# Reviewing a minibinder against peptidyl-prolyl cis-trans isomerase

The target is a peptidyl-prolyl cis-trans isomerase, or possibly one domain of it.

Target sequence: MPSGVVVQTLTKGTGPSPKASDSVKVHYRGTLTDGKEFDSSYKRGQPISFPLNRVIPCWTEGVQKMQVGGKAKLTCPAATAYGANGVPGTIPPNATLNFEVELLGIGG

Starting binder, 94 residues: MTLKEARDALIELYKKEKKEGASFVSKKFIFLAYLLAIYEKGKDSDEEIISDLLYTFENNQGMSREEIIELIEDMKKEYGEYAEALEVFINALR

The two are predicted to dock like this:
């Protein structure tokens, strides 16, 4: 993709693909390139819903390539995520992020 | 309240949200995280705070000034206790 976002299908879903204007319900895990986990819906014990236009651009672009019922690995260049600022103490400057995303549904 | 004071109040919201397990992919949480990053860089003047915020959101989140204001307006509805601080940022962005 021109943004540098990579979507690797792990499980092909059977349902529809969301649009940027949709809300999506997901489980996900985010890791740094060294494998350190910085975020997980699984640790919170429940899936979470987001409007796709209210998340990082990596997800706005990448989750649209998925189908409901599917799972994918998203590789997010820093420019599509937290950039040079990062998140102090958690995400370093200019970090590439890895997400494993399970798309559970569309709609909010 | 001043912009610096509003930022400091919203950093307290960041701490609460992080402790509550807020999602790192959400633009609302990212806004709060960017305010912390600006503070950590020692950017305390109104111009420094607003310029860094605008640059970062435009370049990393693809958001215009108007879209940033809309995000903050939505945050006022969700975080009523912080509405005054959020309004200070809206006014500074206009």
């Amino acid at each position: 993709m021109p943004s540098g976002v990579v979507v690797q299908t792990l499980t092909k879903g059977t349902g529809p693909s969301p649009k940027a204007s949709d809300s999506v319900k997901v489980h996900y895990r985010g890791t740094l390139t060294d494998g350190k986990e910085f975020d997980s819906s699984y640790k919170r014990g429940q899936p979470i819903s987001f409007p796709l236009n209210r998340v990082i651009p990596c997800w706005t672009e990448g989750v649209q390539k998925m189908q409901v019922g599917g799972k994918a690995k998203l590789t997010c260049p820093a420019a599509t995520a937290y950039g040079a600022n990062g998140v102090p103490g958690t995400i370093p400057p200019n970090a590439t992020l890895n997400f494993e995303v399970e798309l559970l549904g569309i709609g909010g | 309240m001043t912009l610096k004071e509003a930022r400091d109040a919203l950093i307290e919201l960041y701490k609460k949200e992080k402790k509550e397990g807020a999602s790192f992919v959400s633009k609302k949480f990212i806004f709060l995280a960017y305010l912390l990053a600006i503070y950590e860089k020692g950017k305390d003047s109104d111009e420094e705070i607003i310029s860094d915020l605008l640059y970062t959101f435009e370049n990393n989140q693809g958001m215009s000034r108007e879209e940033i204001i809309e995000l903050i307006e939505d945050m006022k509805k969700e975080y009523g206790e912080y509405a005054e601080a959020l309004e200070v940022f809206i006014n500074a962005l206009r």

Structures and effects alike are computed: each call rests on how a structure prediction model rated the interface, with no laboratory measurement behind it.

## Round 1: Gln61 to Met and Glu67 to Leu

This round changed two binder residues, Gln61 to Met on helix 3 and Glu67 to Leu on helix 4. The pair underperformed the starting design in silico, so neither swap was kept. Gln61's side chain had held a hydrogen bond to the backbone of the target's Ala81. Met61 lay against the target's Ile56 and Pro57 instead. Residue 67 had only grazed the target's Arg54, and as Leu it made no lasting contact. The likeliest reason is that Met, being nonpolar, could not replace the lost hydrogen bond, though the two swaps were never separated.

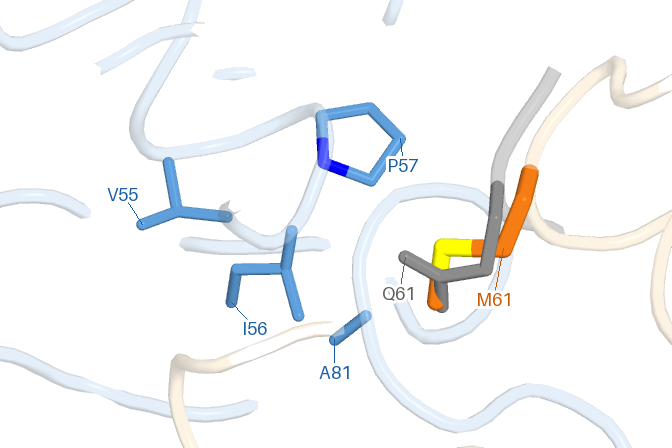
Close-up of the binder's Gln61 to Met swap, with the old side chain in gray, the new one in orange and the target's Val55, Ile56, Pro57 and Ala81 in blue. Dashes in these pictures mark polar contacts in a single prediction; the discussion ignores those that don't recur across predictions.

## Round 2: Ser26 to Glu and Asp74 to Glu

Here Ser26, in the loop before helix 2, became Glu, and Asp74 on helix 4 became Glu. The result scored above the starting design, a plain predicted gain, and both swaps were carried forward into a new parent. Ser26 had brushed the target's Phe50 and Arg54 only in passing, while Glu26 rested steadily against Phe50. At position 74 the salt bridge with the target's Arg54 survived the change. Added negative charge near Arg54 may have helped, but the round does not show which swap mattered. Leu71 lost its contact with Arg54 along the way.

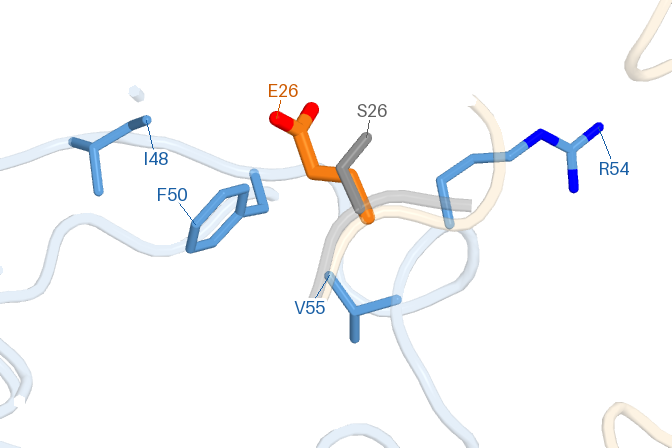
Close-up of the binder's Ser26 to Glu swap, with the target's Ile48, Phe50, Arg54 and Val55 drawn.

## Round 3: Phe24 to Ala and Ala37 to Gly

Phe24, in the same loop, was cut back to Ala, and Ala37 on helix 2 to Gly. A large predicted loss followed, and the parent stood. Phe24's ring had been surrounded by the target's Phe38, Asp39, Tyr82, Val87, Thr90 and Ile91. Ala24 reached only Phe38 and Asp39, although the binder's backbone kept its hydrogen bonds with Asp39 and Tyr82. Gly37 made only fleeting contact with the target's Asn85 and Pro88, which Ala37 had touched steadily, and Lys41 lost its hydrogen bond to Asn85. Removing the large aromatic side chain probably left its pocket poorly filled, but the Gly swap may have added to the damage.

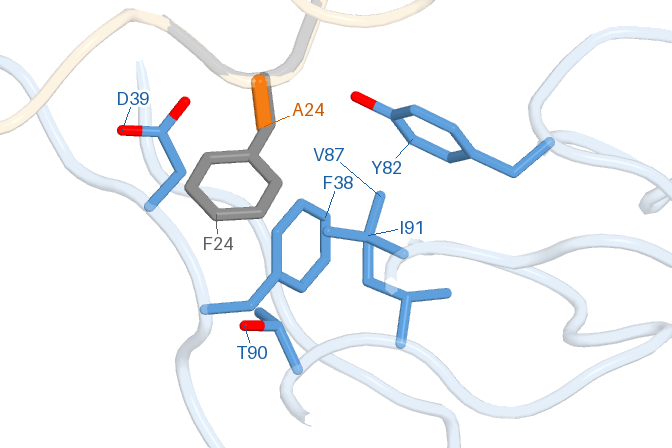
Close-up of the binder's Phe24 to Ala swap, with the target's Phe38, Asp39, Tyr82, Val87, Thr90 and Ile91 drawn.

## Round 4: Leu36 to Asp and Glu70 to Gln

The swaps were Leu36 to Asp on helix 2 and Glu70 to Gln on helix 4. Together they scored far below the parent and were dropped. Leu36 had rested against the target's Pro88, a contact that Asp36 made only weakly. Residue 70 grazed Arg54 both before and after. Elsewhere, Tyr14 came away from the target's Val87 and Phe24 from Tyr82. A charged side chain is a poor match for nonpolar Pro88, which plausibly explains much of the loss.

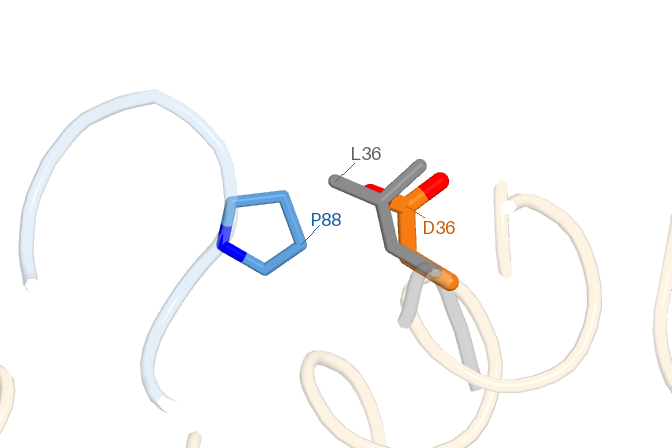
Close-up of the binder's Leu36 to Asp swap, with the target's Pro88 drawn.

## Round 5: Phe24 to Tyr and Glu74 to Asp

Phe24 was changed to Tyr, and Glu74 went back to Asp. This version underperformed the parent in silico, and the parent was retained. Tyr24 still met the target's Phe38, Asp39, Val87 and Thr90, and the backbone hydrogen bonds at this position held, but its side chain lost Tyr82 and Ile91. Asp74 kept the salt bridge with Arg54, and Leu71 regained its contact there. Tyr's added polar hydroxyl may suit this largely nonpolar pocket less well than Phe's plain ring, with the caveat that position 74 changed too.

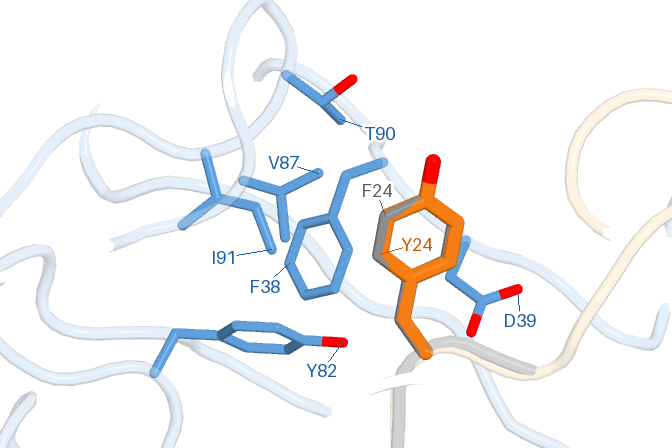
Close-up of the binder's Phe24 to Tyr swap, with the target's Phe38, Asp39, Tyr82, Val87, Thr90 and Ile91 drawn.

## Round 6: Val25 to Pro and Glu26 to Ser

Two neighbors in the loop changed: Val25 to Pro, and Glu26 back to Ser. The outcome was a predicted loss, so the parent kept Val25 and Glu26. Val25 had nestled among the target's Phe50, Val55, Ile56, Trp59 and Phe99. Pro25 gave up Ile56 and Phe99 and picked up Tyr28, while its backbone hydrogen bond with Ile56 persisted. Ser26 returned to a passing touch on Phe50, and Ser23 lost its hydrogen bond to Tyr28. The smaller set of nonpolar contacts at position 25 may have contributed, but the swaps cannot be told apart.

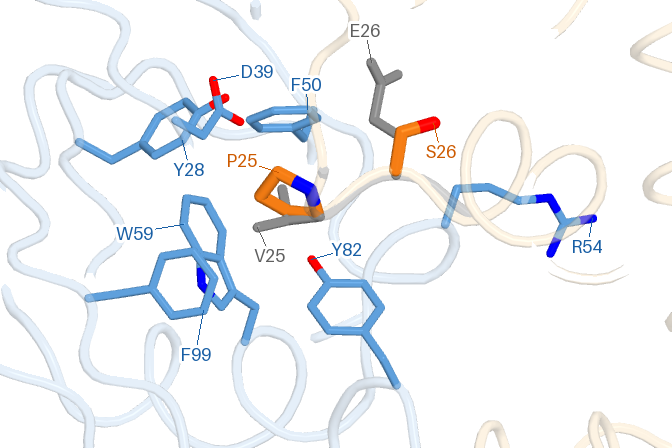
Close-up of the binder's Val25 to Pro and Glu26 to Ser swaps, with the target's Tyr28, Asp39, Phe50, Arg54, Trp59, Tyr82 and Phe99 drawn.

## Round 7: Glu40 to Val and Lys43 to Leu

Glu40, near the end of helix 2, became Val, and Lys43, in the loop that follows, became Leu. The pair outperformed the parent in silico, and both swaps were carried forward. Residue 40 touched the target's Pro88 before and after, while residue 43 had no lasting target contact in either form. A nonpolar Val may simply suit Pro88 better than a charged Glu. Leu43's share, if any, cannot be read from the contacts.

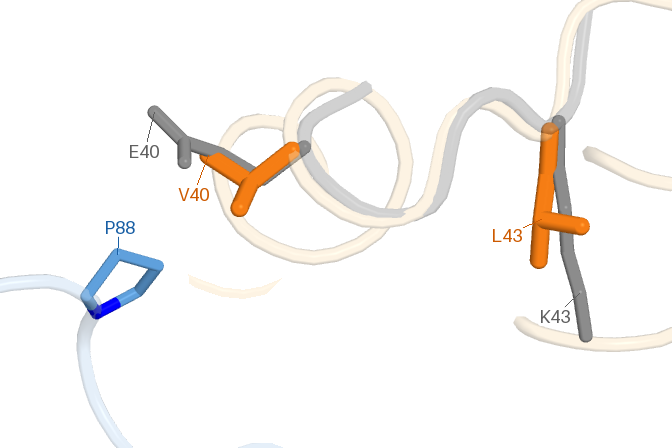
Close-up of the binder's Glu40 to Val and Lys43 to Leu swaps, with the target's Pro88 drawn.

## Round 8: Gln61 to Asn and Glu74 to Asp

Gln61 was shortened to Asn while Glu74 became Asp. The predicted loss was large, and the parent was unchanged. Asn61 no longer made the hydrogen bond to the backbone of Ala81 and lay against Pro57 instead. Next to it, Asn60 lost its own hydrogen bond to the backbone of Ala79, and Lys27's side chain shifted its bond from the backbone of Val55 to that of Asn53. Asp74 kept its salt bridge with Arg54. Asn has the same amide group as Gln on a shorter side chain, so reach is a reasonable suspect.

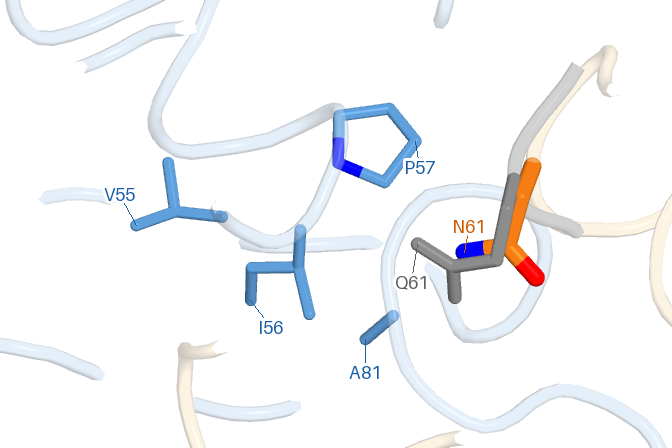
Close-up of the binder's Gln61 to Asn swap, with the target's Val55, Ile56, Pro57 and Ala81 drawn.

## Round 9: Asn60 to Asp

A single swap on helix 3 turned Asn60 into Asp. It scored below the parent and was not kept. Asn60's side chain had held a hydrogen bond to the backbone of the target's Ala79. Asp60 hovered near Pro57 and the stretch from Ala79 to Ala84 without settling on any of it, and Tyr34 lost its contact with Asn85. The negative charge, in place of a neutral amide, is the probable culprit.

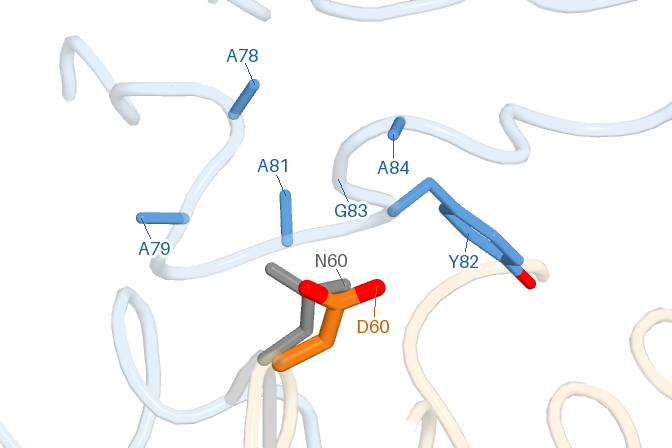
Close-up of the binder's Asn60 to Asp swap, with the target's Ala78, Ala79, Ala81, Tyr82, Gly83 and Ala84 drawn.

## Round 10: Glu26 to Ala and Leu36 to Met

Glu26 in the loop became Ala, and Leu36 on helix 2 became Met. In silico the design fell far below the parent, which therefore stayed in place. Yet both new residues kept their main partners: Ala26 still touched Phe50, and Met36 still touched Pro88. Ser23 even gained a contact with Phe50, while Phe24 lost Tyr82. These modest shifts do not account for so large a drop, and the two swaps were not tested apart.

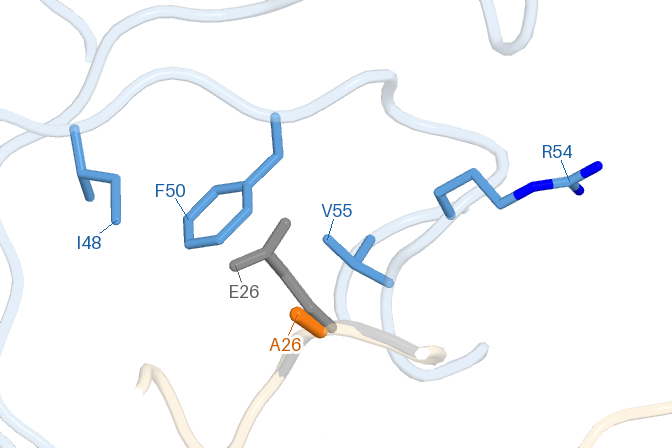
Close-up of the binder's Glu26 to Ala swap, with the target's Ile48, Phe50, Arg54 and Val55 drawn.

## Round 11: Phe24 to Trp and Lys41 to Arg

This time Phe24 became Trp and, on helix 2, Lys41 became Arg. The combination brought a large predicted loss and was set aside. Trp24 kept every listed neighbor except Ile91, along with the backbone hydrogen bonds to Asp39 and Tyr82. Arg41 preserved the hydrogen bond to Asn85. Farther off, Tyr34 lost Asn85 and Asn60 lost its bond to the backbone of Ala79. Trp is bulkier than Phe and may crowd the pocket, though Arg41 could also have played a part.

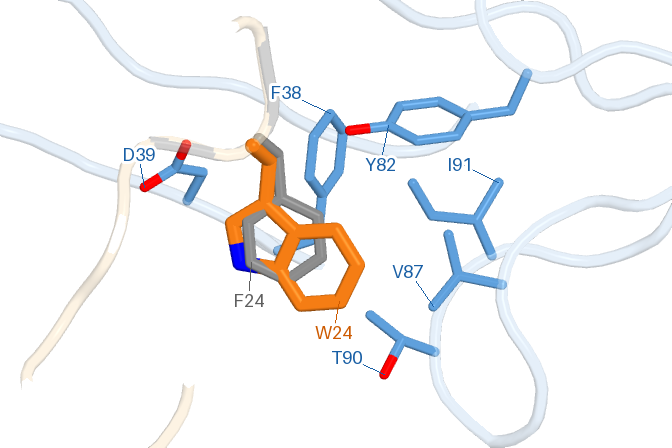
Close-up of the binder's Phe24 to Trp swap, with the target's Phe38, Asp39, Tyr82, Val87, Thr90 and Ile91 drawn.

## Round 12: Ser23 to Asn and Asp52 to His

Ser23 in the loop became Asn, and Asp52 on helix 3 became His. Far from improving on the parent, the pair scored well below it, and neither was adopted. Ser23's hydrogen bond to the target's Tyr28 gave way to a contact with Phe50. His52 gained a hydrogen bond to Asn85, but Lys41 lost the one it had there. Val25 also traded Ile56 for Tyr28. The larger Asn may fit less well where the small Ser sat, but His52 remains an equally open explanation.

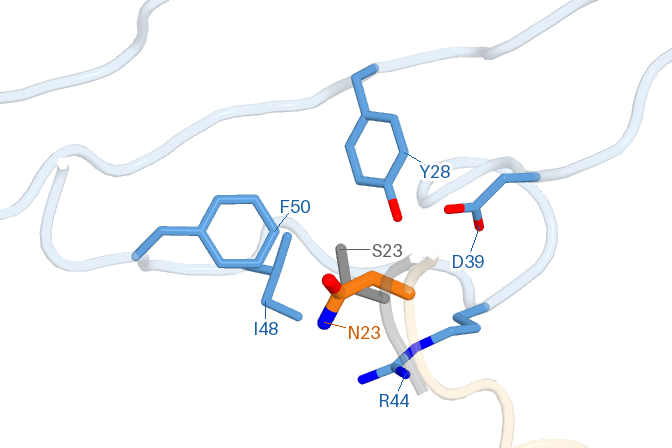
Close-up of the binder's Ser23 to Asn swap, with the target's Tyr28, Asp39, Arg44, Ile48 and Phe50 drawn.

## Round 13: Lys18 to Leu

Lys18, on helix 1, was changed to Leu on its own. It underperformed the parent in silico, and Lys18 stayed. The Lys had made a hydrogen bond to the target's Thr90, whereas Leu18 found no lasting partner. Other contacts loosened too: Phe24 with Tyr82, Ile30 with Ile56, and Ala37 with Pro88. The simplest reading is that nonpolar Leu could not replace the polar link to Thr90.

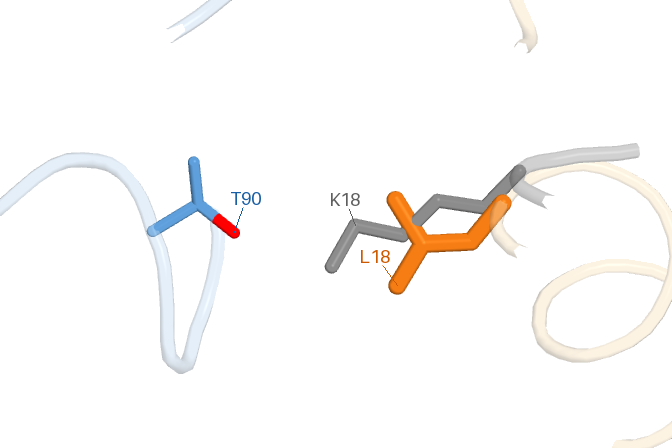
Close-up of the binder's Lys18 to Leu swap, with the target's Thr90 drawn.

## Round 14: Ile30 to Pro and Glu74 to Asp

Ile30, on helix 2, became Pro, and Glu74 became Asp. A large predicted loss resulted, leaving the parent as it was. Pro30 kept Tyr82 but lost Ile56, while Asp74 held its salt bridge with Arg54. Val25 also lost Ile56, Tyr34 lost Asn85, and Thr56 lost its hydrogen bond to Asn85. Pro commonly disrupts helices, which could account for changes this widespread.

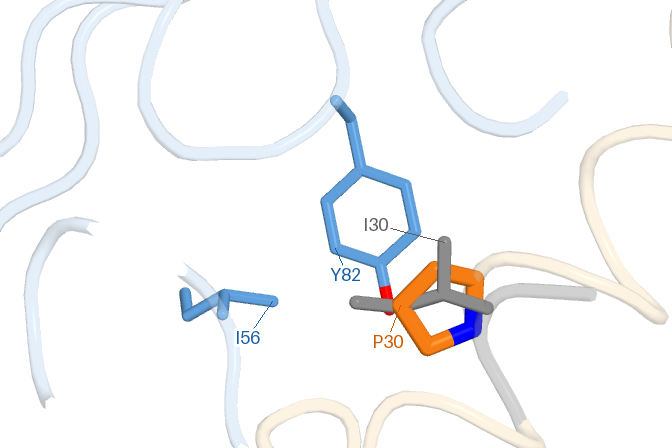
Close-up of the binder's Ile30 to Pro swap, with the target's Ile56 and Tyr82 drawn.

## Round 15: Ile30 to Val

The same helix 2 position was changed alone, from Ile to Val. This version scored above the parent, and Val30 was carried forward. Like Pro30, Val30 touched Tyr82 but not Ile56, so losing Ile56 was not harmful in itself. Ser23 gained a contact with Phe50. Val is slightly smaller than Ile while still nonpolar, which may ease the fit beside Tyr82.

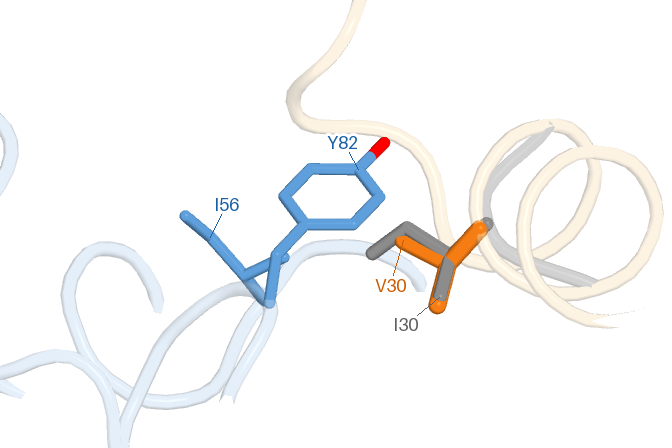
Close-up of the binder's Ile30 to Val swap, with the target's Ile56 and Tyr82 drawn.

## Round 16: Lys27 to His

Lys27, at the start of helix 2, was changed to His. The design scored level with the parent, so Lys27 was kept. His27 reproduced all of the Lys contacts: the backbone pairing with Arg54, the touch on Arg54 and Val55, and the side chain's hydrogen bond to the backbone of Val55. Leu71 gained Arg54 while Ser23 lost Phe50. With the local contacts intact, a neutral result is unsurprising.

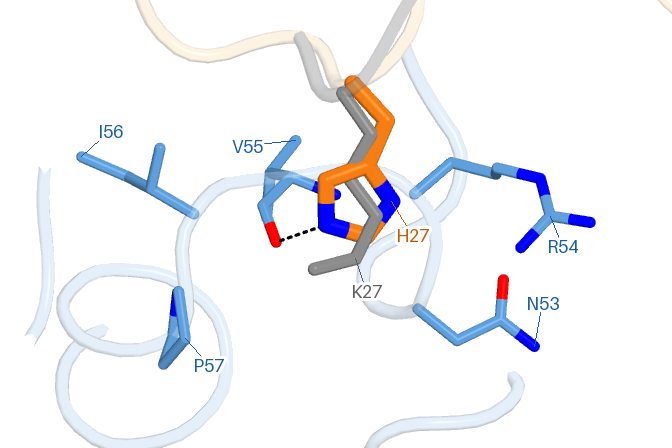
Close-up of the binder's Lys27 to His swap, with the target's Asn53, Arg54, Val55, Ile56 and Pro57 drawn.

## The final design

The best design was the parent left by round 15. It carries Glu26, Val30, Val40, Leu43 and Glu74, and it scored far above the starting design in silico.

Final binder: MTLKEARDALIELYKKEKKEGASFVEKKFVFLAYLLAIYVKGLDSDEEIISDLLYTFENNQGMSREEIIELIEEMKKEYGEYAEALEVFINALR

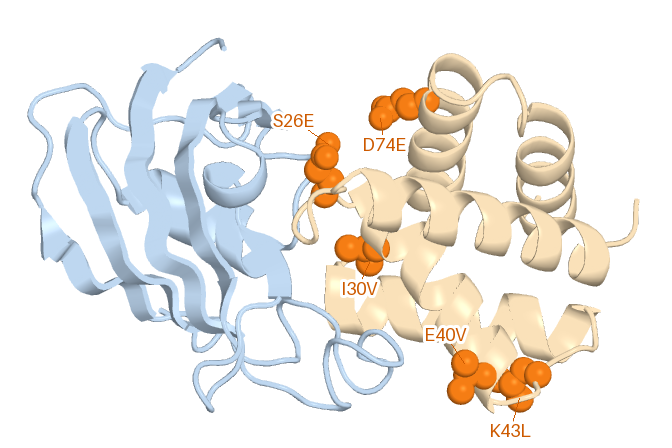
The whole final complex, with the target in pale blue, the binder in pale orange and the side chains that differ from the start as orange spheres.

## What this target wants from a binder

The predictions favor a Phe at binder position 24, set among the target's Phe38, Tyr82, Val87, Thr90 and Ile91. Ala, Tyr and Trp all scored lower there, each alongside a second swap. Beside it, Val25 is the safer choice for the nonpolar surface around Phe50, Val55, Ile56, Trp59 and Phe99, and Ser23 is best left alone, though neither was tested in isolation.

Helix 2 calls for nonpolar side chains facing Tyr82 and Pro88. Val at position 30 is the clearest gain, since it was tested alone; Pro there should be avoided. Leu36 is worth keeping, as designs with Asp or Met fared much worse, and Val40 came in with a winning pair.

On helix 3, polar side chains matter. Asn60 and Gln61 reach the backbone of Ala79 and Ala81. Asp at 60 lost ground by itself, and both Met and Asn at 61 did so in company. Lys18 on helix 1 also earned its place when tested alone, even though its bond to Thr90 is absent from the final model.

Near the target's Arg54, the predictions favor negative charge. Position 74 kept its salt bridge as either Asp or Glu, so the preference for Glu is tentative. Glu26 likewise arrived in a winning pair, and designs that replaced it scored lower. Position 27 tolerates Lys or His. The main things to avoid are charge against Pro88, a resized or more polar residue in place of Phe24, and the loss of the polar side chains that reach the Ala79 to Ala81 backbone.